# Tuning a nanobody against a Vibrio FeoA protein

The target was a FeoA domain-containing protein from Vibrio, and the starting binder was a 122-residue nanobody. All structures and outcomes here are a structural model's predictions, plausible but never measured.

Target sequence: MSTVQPGQHYTVDKYTKEMSLDFRHRLMAMGMIPGSTFQVIRKAPLGDPIEIEVKGFLLSLRKKELSLLNISPRKL

Starting nanobody: QVQLQESGGGLVQAGGSLRLSCAASGRIDSNYVMGWFRQAPGKEREFVAAVNLSNGNGYNADSVKGRFTISRDNAKNTVSLQMNSLKPEDTAVYYCAAFRTVLTLDDEDSYWGQGTQVTVSS

Co-folded model of the target and the binder:
Amino acid sequence: MSTVQPGQHYTVDKYTKEMSLDFRHRLMAMGMIPGSTFQVIRKAPLGDPIEIEVKGFLLSLRKKELSLLNISPRKL
Amino acid sequence: QVQLQESGGGLVQAGGSLRLSCAASGRIDSNYVMGWFRQAPGKEREFVAAVNLSNGNGYNADSVKGRFTISRDNAKNTVSLQMNSLKPEDTAVYYCAAFRTVLTLDDEDSYWGQGTQVTVSS
Repeated sequence: MSTVQPGQHYTVDKYTKEMSLDFRHRLMAMGMIPGSTFQVIRKAPLGDPIEIEVKGFLLSLRKKELSLLNISPRKL
Repeated sequence: QVQLQESGGGLVQAGGSLRLSCAASGRIDSNYVMGWFRQAPGKEREFVAAVNLSNGNGYNADSVKGRFTISRDNAKNTVSLQMNSLKPEDTAVYYCAAFRTVLTLDDEDSYWGQGTQVTVSS
């Protein structure tokens, strides 16, 4: 599910099989790996792109890139 | 357009240290992450460490945490990987990489060096 809320934290559950090897490498370098958490910082006025923070990195991606990950809300 | 050149690889005894450097040429700015991957024979390329060029924050893979330190020199567009307490399983070709922090599905945002060999003997 690619609908995310600003301020909320999410866990990366797994990469989908549609993900290219190159995109997987890029996510790994940004700390977006299975088991990691990230926070949605904001969504652009049209809802895309989305800015997130993970491992002290700010990065930007669109809903269609985010959909290549299975994510779930972080439980407290 | 970014070109990356690694240096500093070589042969070292287990327990030893090496420092890898990667110089970027071309237009690289604070919208990039630079880092290191490695590939041993017969294995998939694996992530080692990266640093965000906007703030200098670094991130290491768990397998090298506490032993490797990534650092940057923005004035020279250079990142370095200090590798301490080296083990034979660290033997691999080490690749420098640069990626934009705007993640797209277009491969043109990913840049790789040609690699430098690190060999750790027991």

Numbering is sequential along each chain, and residues are the binder's unless marked as the target's.

Framework residues F37, F47 and W112 lay against the target helix carrying H25, M28 and A29, while CDR2 gathered around target F57. CDR3 paired its backbone with target S60 and rested L103 and L105 against target F23.

## 1. Y59F/F99V/L105V

Y59 touched target G31, K55 and F57; F99 lay against target R26 and A29; L105 met target F23, E65 and L68. With these mutations, predicted affinity fell sharply.

F59 lost target F57, V99 traded target A29 for M30, and V105 made no lasting contact. The smaller side chains probably left gaps, though no single mutation could be blamed.

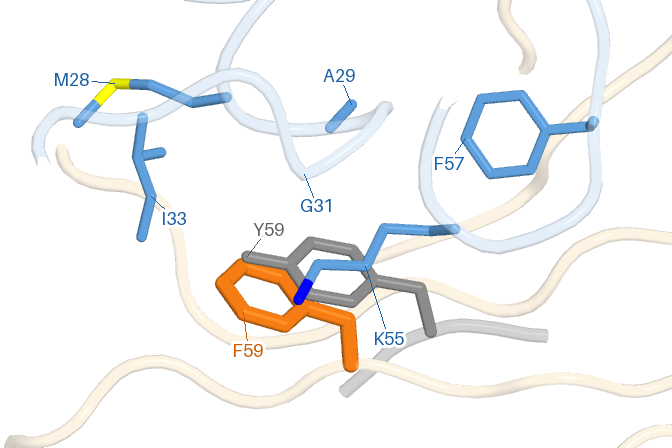
Y59F, with the old side chain gray, the new one orange, and target residues including G31, K55 and F57 blue. These views use one predicted model apiece and draw its polar contacts as dashes; the text goes by what most predictions agree on, which may be fewer bonds.

## 2. D107N

In the starting design, D107 sat against target D22, another negative residue. Predicted binding after D107N: improved, tentatively.

N107 only brushed target R26, so the gain probably came from removing charge repulsion. This variant became the current lead.

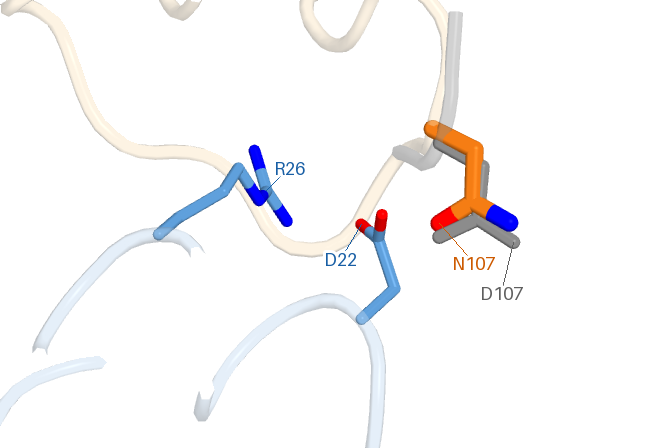
D107N beside target D22 and R26.

## 3. F99Q/L105R

F99 covered target H25, R26 and A29, while L105 nestled among target F23, K64, E65 and L68. The pair was likely a major setback.

Q99 kept only target R26, which R105 merely grazed. Polar side chains seemed poor substitutes for hydrophobic packing here.

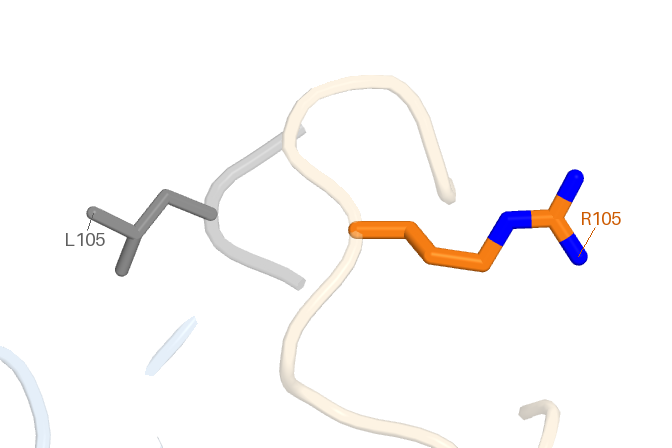
L105R, with the old binder laid onto the new pose.

## 4. L105E/S110T

L105 occupied the patch around target F23, and S110 hydrogen-bonded to target D22. For this pair, the computed verdict was strongly unfavorable.

Neither replacement held a contact, and neighboring CDR3 residues lost some of theirs. Glutamate probably suited neither the hydrophobic patch nor the nearby target E65.

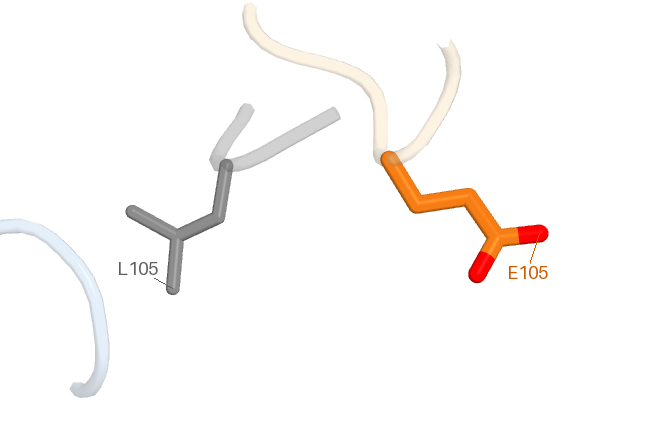
L105E, with the old binder overlaid on the new pose.

## 5. T101N

T101 touched target M30 and L59 and shared a backbone hydrogen bond with target S60. Owing to T101N, the modelled complex weakened.

N101 only skimmed the surface, and the backbone bond disappeared. Threonine's branched shape favors extended strands, which may have supported that pairing.

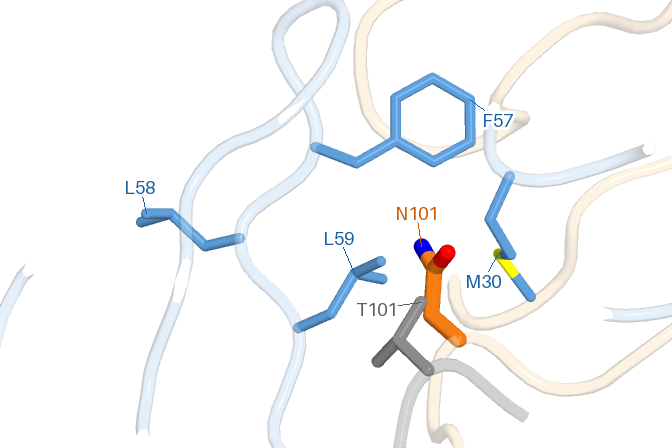
T101N near target M30, F57, L58 and L59.

## 6. V51I/Y59L

V51 grazed target F57. Y59 hydrogen-bonded to the target backbone at M28 and G31 and leaned on the surrounding residues. With both mutations present, predicted binding appeared about the same, and the current lead stayed.

I51 made no lasting contact, and the new leucine touched only lightly. The contacts did not explain why this cost so little.

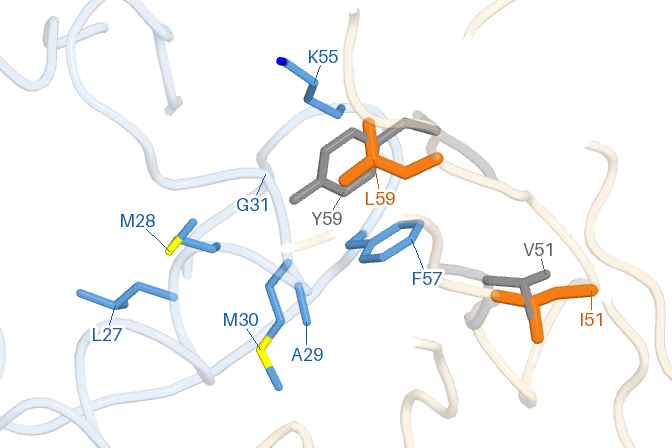
Y59L and V51I, with target residues including M28, G31 and F57.

## 7. L103W

L103 fitted among target F23, R26, M30 and L59, its backbone paired with target S60. With tryptophan there, affinity was expected to decrease.

W103 still bonded to target S60 but lay against target R62, while L105 lost target F23. The ring was probably too bulky for the leucine's site.

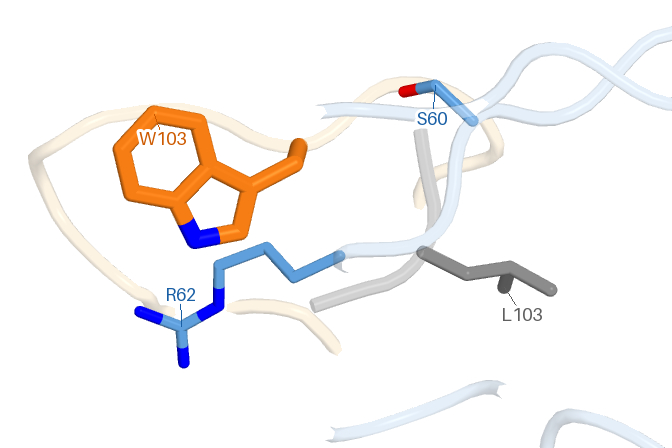
L103W near target S60 and R62, with the old binder laid onto the new pose.

## 8. N57S/Y59R/T104S

N57 touched target F57, Y59 bonded to the target backbone at M28 and G31, and T104's backbone bonded to target R26. Predicted binding after these mutations: improved, tentatively.

R59 hydrogen-bonded to the backbone of target M28 and A29, S57 made only light contact, and S104 kept its predecessor's bond. Arginine may suit the exposed carbonyls at this helix end, although its effect was not isolated. All three entered the current lead.

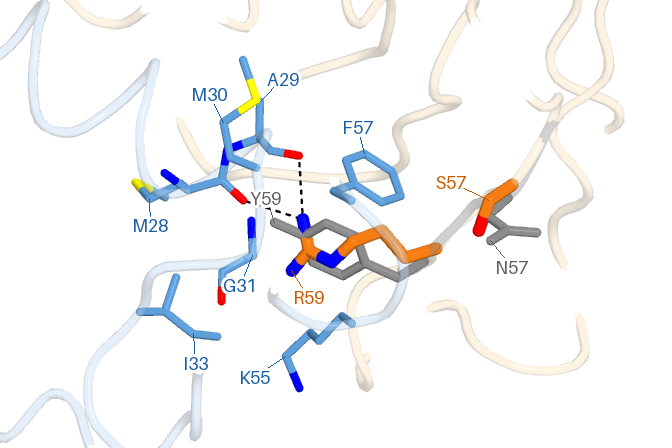
Y59R and N57S, with target residues including M28, A29 and F57.

## 9. D106M/S110D

D106 formed salt bridges with target R62 and K64, and S110 hydrogen-bonded to target D22 and R26. This variant was likely a large step backward.

M106 found no stable partner, while D110 paired with target R26. That salt bridge probably could not offset the lost ones, especially with a new negative charge near target D22.

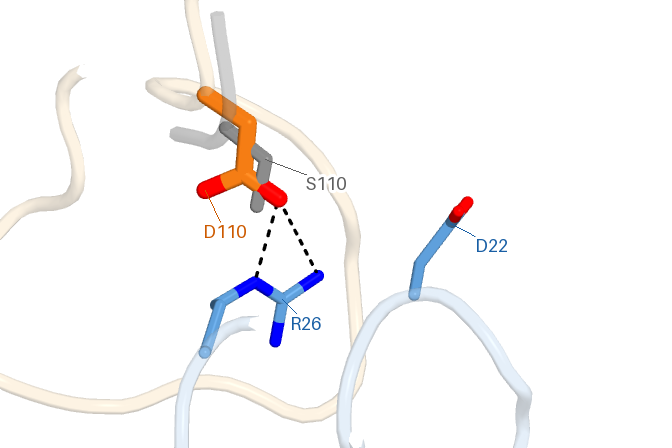
S110D with target D22 and R26.

## 10. V102T/L103F

V102 brushed target R26 and S60, while L103 sat against target F23, M30 and L59. The modelled verdict on this pair was unfavorable.

T102 stayed peripheral. F103 shifted to target R62 and lost the backbone pairing, again suggesting that an aromatic ring fitted poorly.

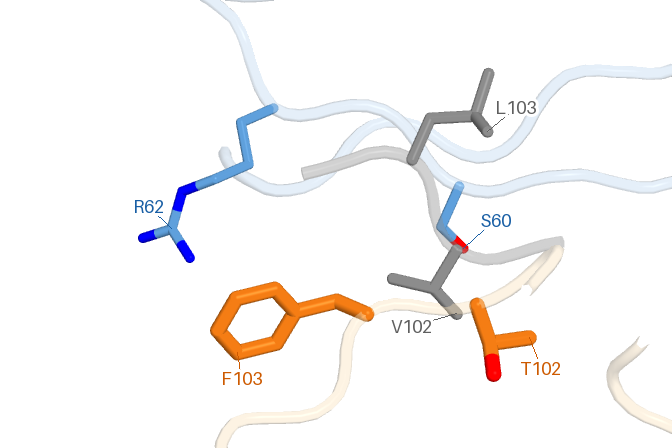
L103F and V102T near target S60 and R62, with the old binder overlaid on the new pose.

## 11. N52F/L105T/D106Y

N52 touched target F57, L105 covered the patch around target F23, and D106 paired with target R62 and K64. Owing to these mutations, the complex was predicted to weaken.

F52 added contact with target M30, but T105 and Y106 both disengaged. The CDR3 losses probably outweighed any CDR2 gain.

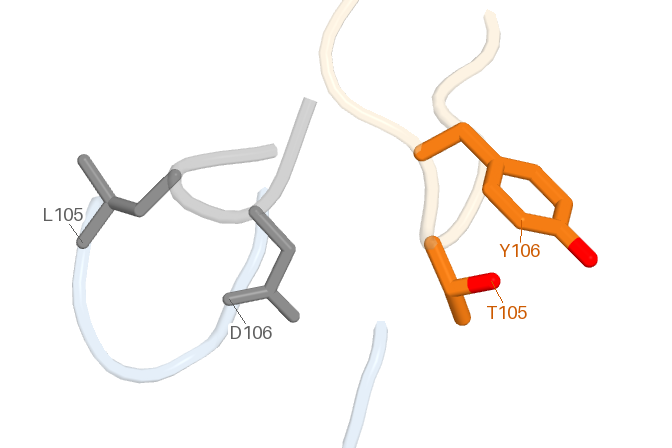
L105T and D106Y, with the old binder laid onto the new pose.

## 12. N52D/N107Y

N52 rested on target F57, and N107 grazed target R26. In the presence of both mutations, computed binding appeared enhanced.

D52 kept its packing and hydrogen-bonded to the backbone of target L58, while S57 gained a bond to target G56. Y107 remained marginal, so a better-anchored CDR2 was a plausible, unproven explanation. Both mutations joined the current lead.

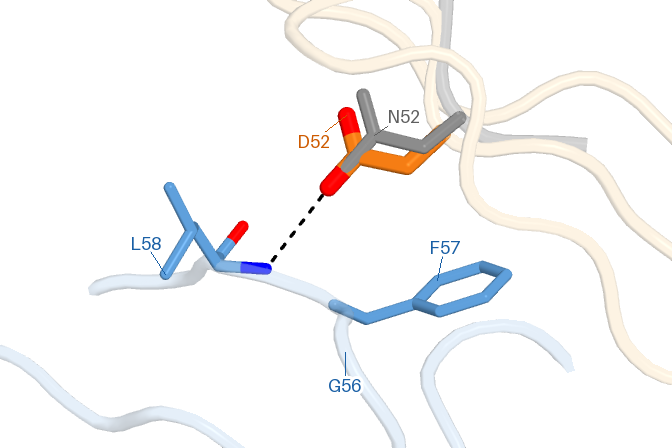
N52D beside target G56, F57 and L58.

## 13. S57I

S57 touched target G56 and F57, hydrogen-bonding to the glycine's backbone. With S57I, affinity was expected to stay roughly put.

I57 kept the packing without the bond, so either that bond mattered little or the extra hydrophobic surface compensated. The current lead retained serine.

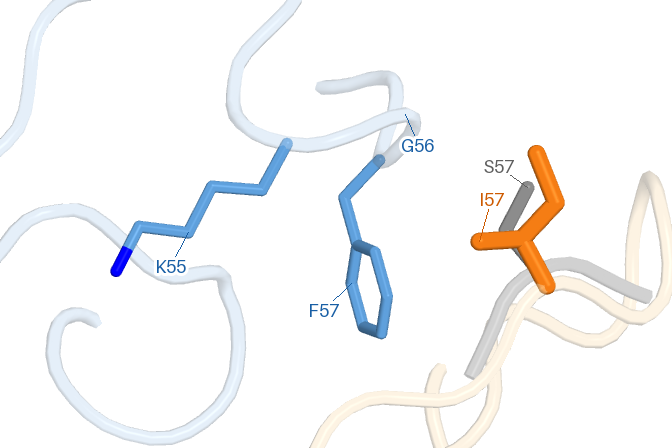
S57I near target K55, G56 and F57.

## 14. R59H/R100Y/L103T

R59 bonded to the backbone of target M28 and A29, R100 grazed target M30, and L103 sat among target F23, R26, M30 and L59. Predicted binding after these mutations: greatly reduced.

H59 kept its predecessor's bonds, and all three replacements made new ones. However, T103 lost the leucine's hydrophobic contacts and L105 left target F23, losses that extra hydrogen bonds apparently could not repay.

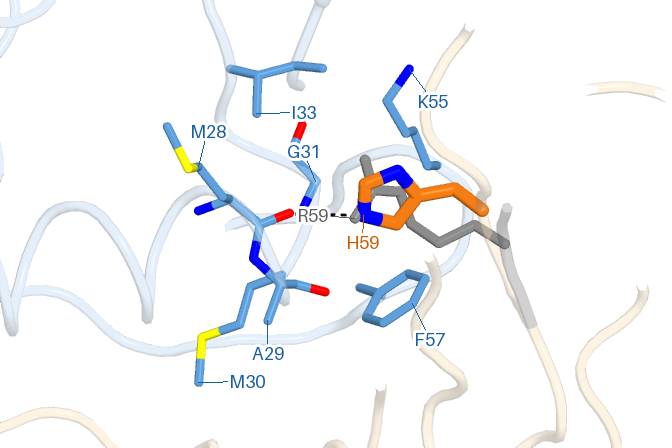
R59H, with target residues including M28, A29 and G31.

## 15. D52I

D52 lay against target F57 and bonded to the backbone of target L58. D52I was likely a severe setback.

I52 still touched target F57, but its side chain could not hydrogen-bond, and N55 also lost its bond to target G56. This lone mutation suggested that a polar anchor here organized CDR2.

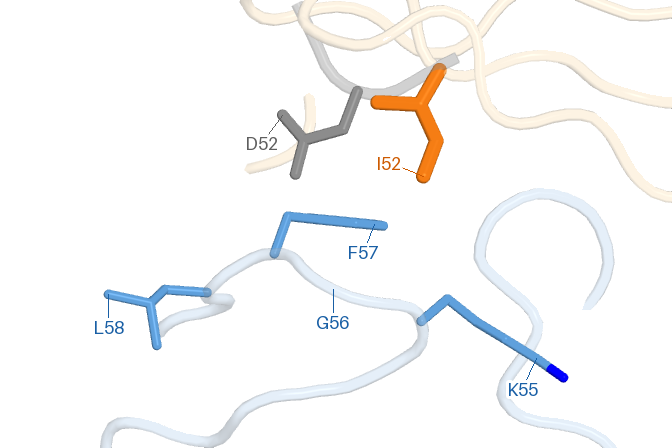
D52I beside target K55, G56, F57 and L58.

## 16. F99L/L103R

F99 covered target H25, R26 and A29, and L103 met target F23, R26, M30 and L59. The predicted binding verdict was heavily unfavorable.

L99 retained only target R26. R103 gained a salt bridge with target E65 but sat near the positive target R26. Lost packing and repulsion probably both contributed.

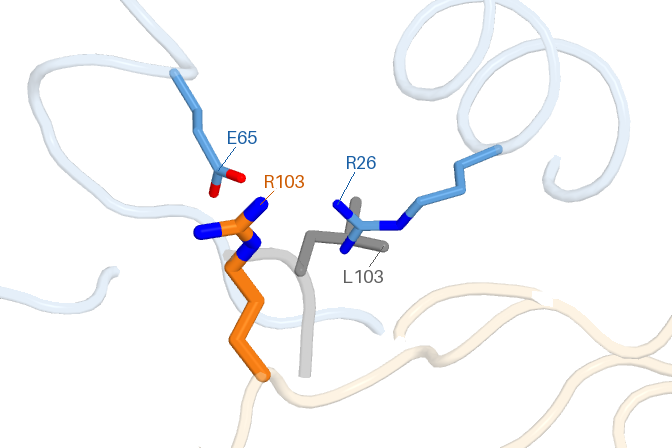
L103R near target R26 and E65, with the old binder overlaid on the new pose.

## What this target wants

The best design was variant 12, predicted to bind far better than the start. It carried N52D/N57S/Y59R/T104S/D107Y.

Final sequence: QVQLQESGGGLVQAGGSLRLSCAASGRIDSNYVMGWFRQAPGKEREFVAAVDLSNGSGRNADSVKGRFTISRDNAKNTVSLQMNSLKPEDTAVYYCAAFRTVLSLDYEDSYWGQGTQVTVSS

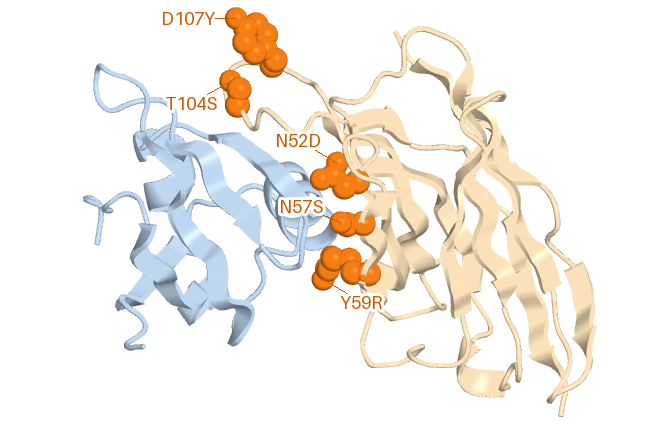
The final complex, with the target pale blue, the binder pale orange, and side chains that differ from the start as orange spheres.

The predictions favored a closely fitted, hydrophobic CDR3: F99 against the target helix, L103 and L105 around target F23, and T101 pairing its backbone with target S60. Every variant that altered one of these fared worse, though only positions 101 and 103 were tested alone.

Around that core, they favored aspartate at 52 to reach the backbone of target L58, and an uncharged residue at 107 near target D22. Support for D106 facing target R62 and K64, and for R59 at the helix end, came only from combined mutations. Positions 57 and 59 tolerated some variety.

The predictions argued against aromatic or charged residues at 103, smaller or polar replacements at 99 and 105, and trading the hydrogen bond at 52 for hydrophobic bulk.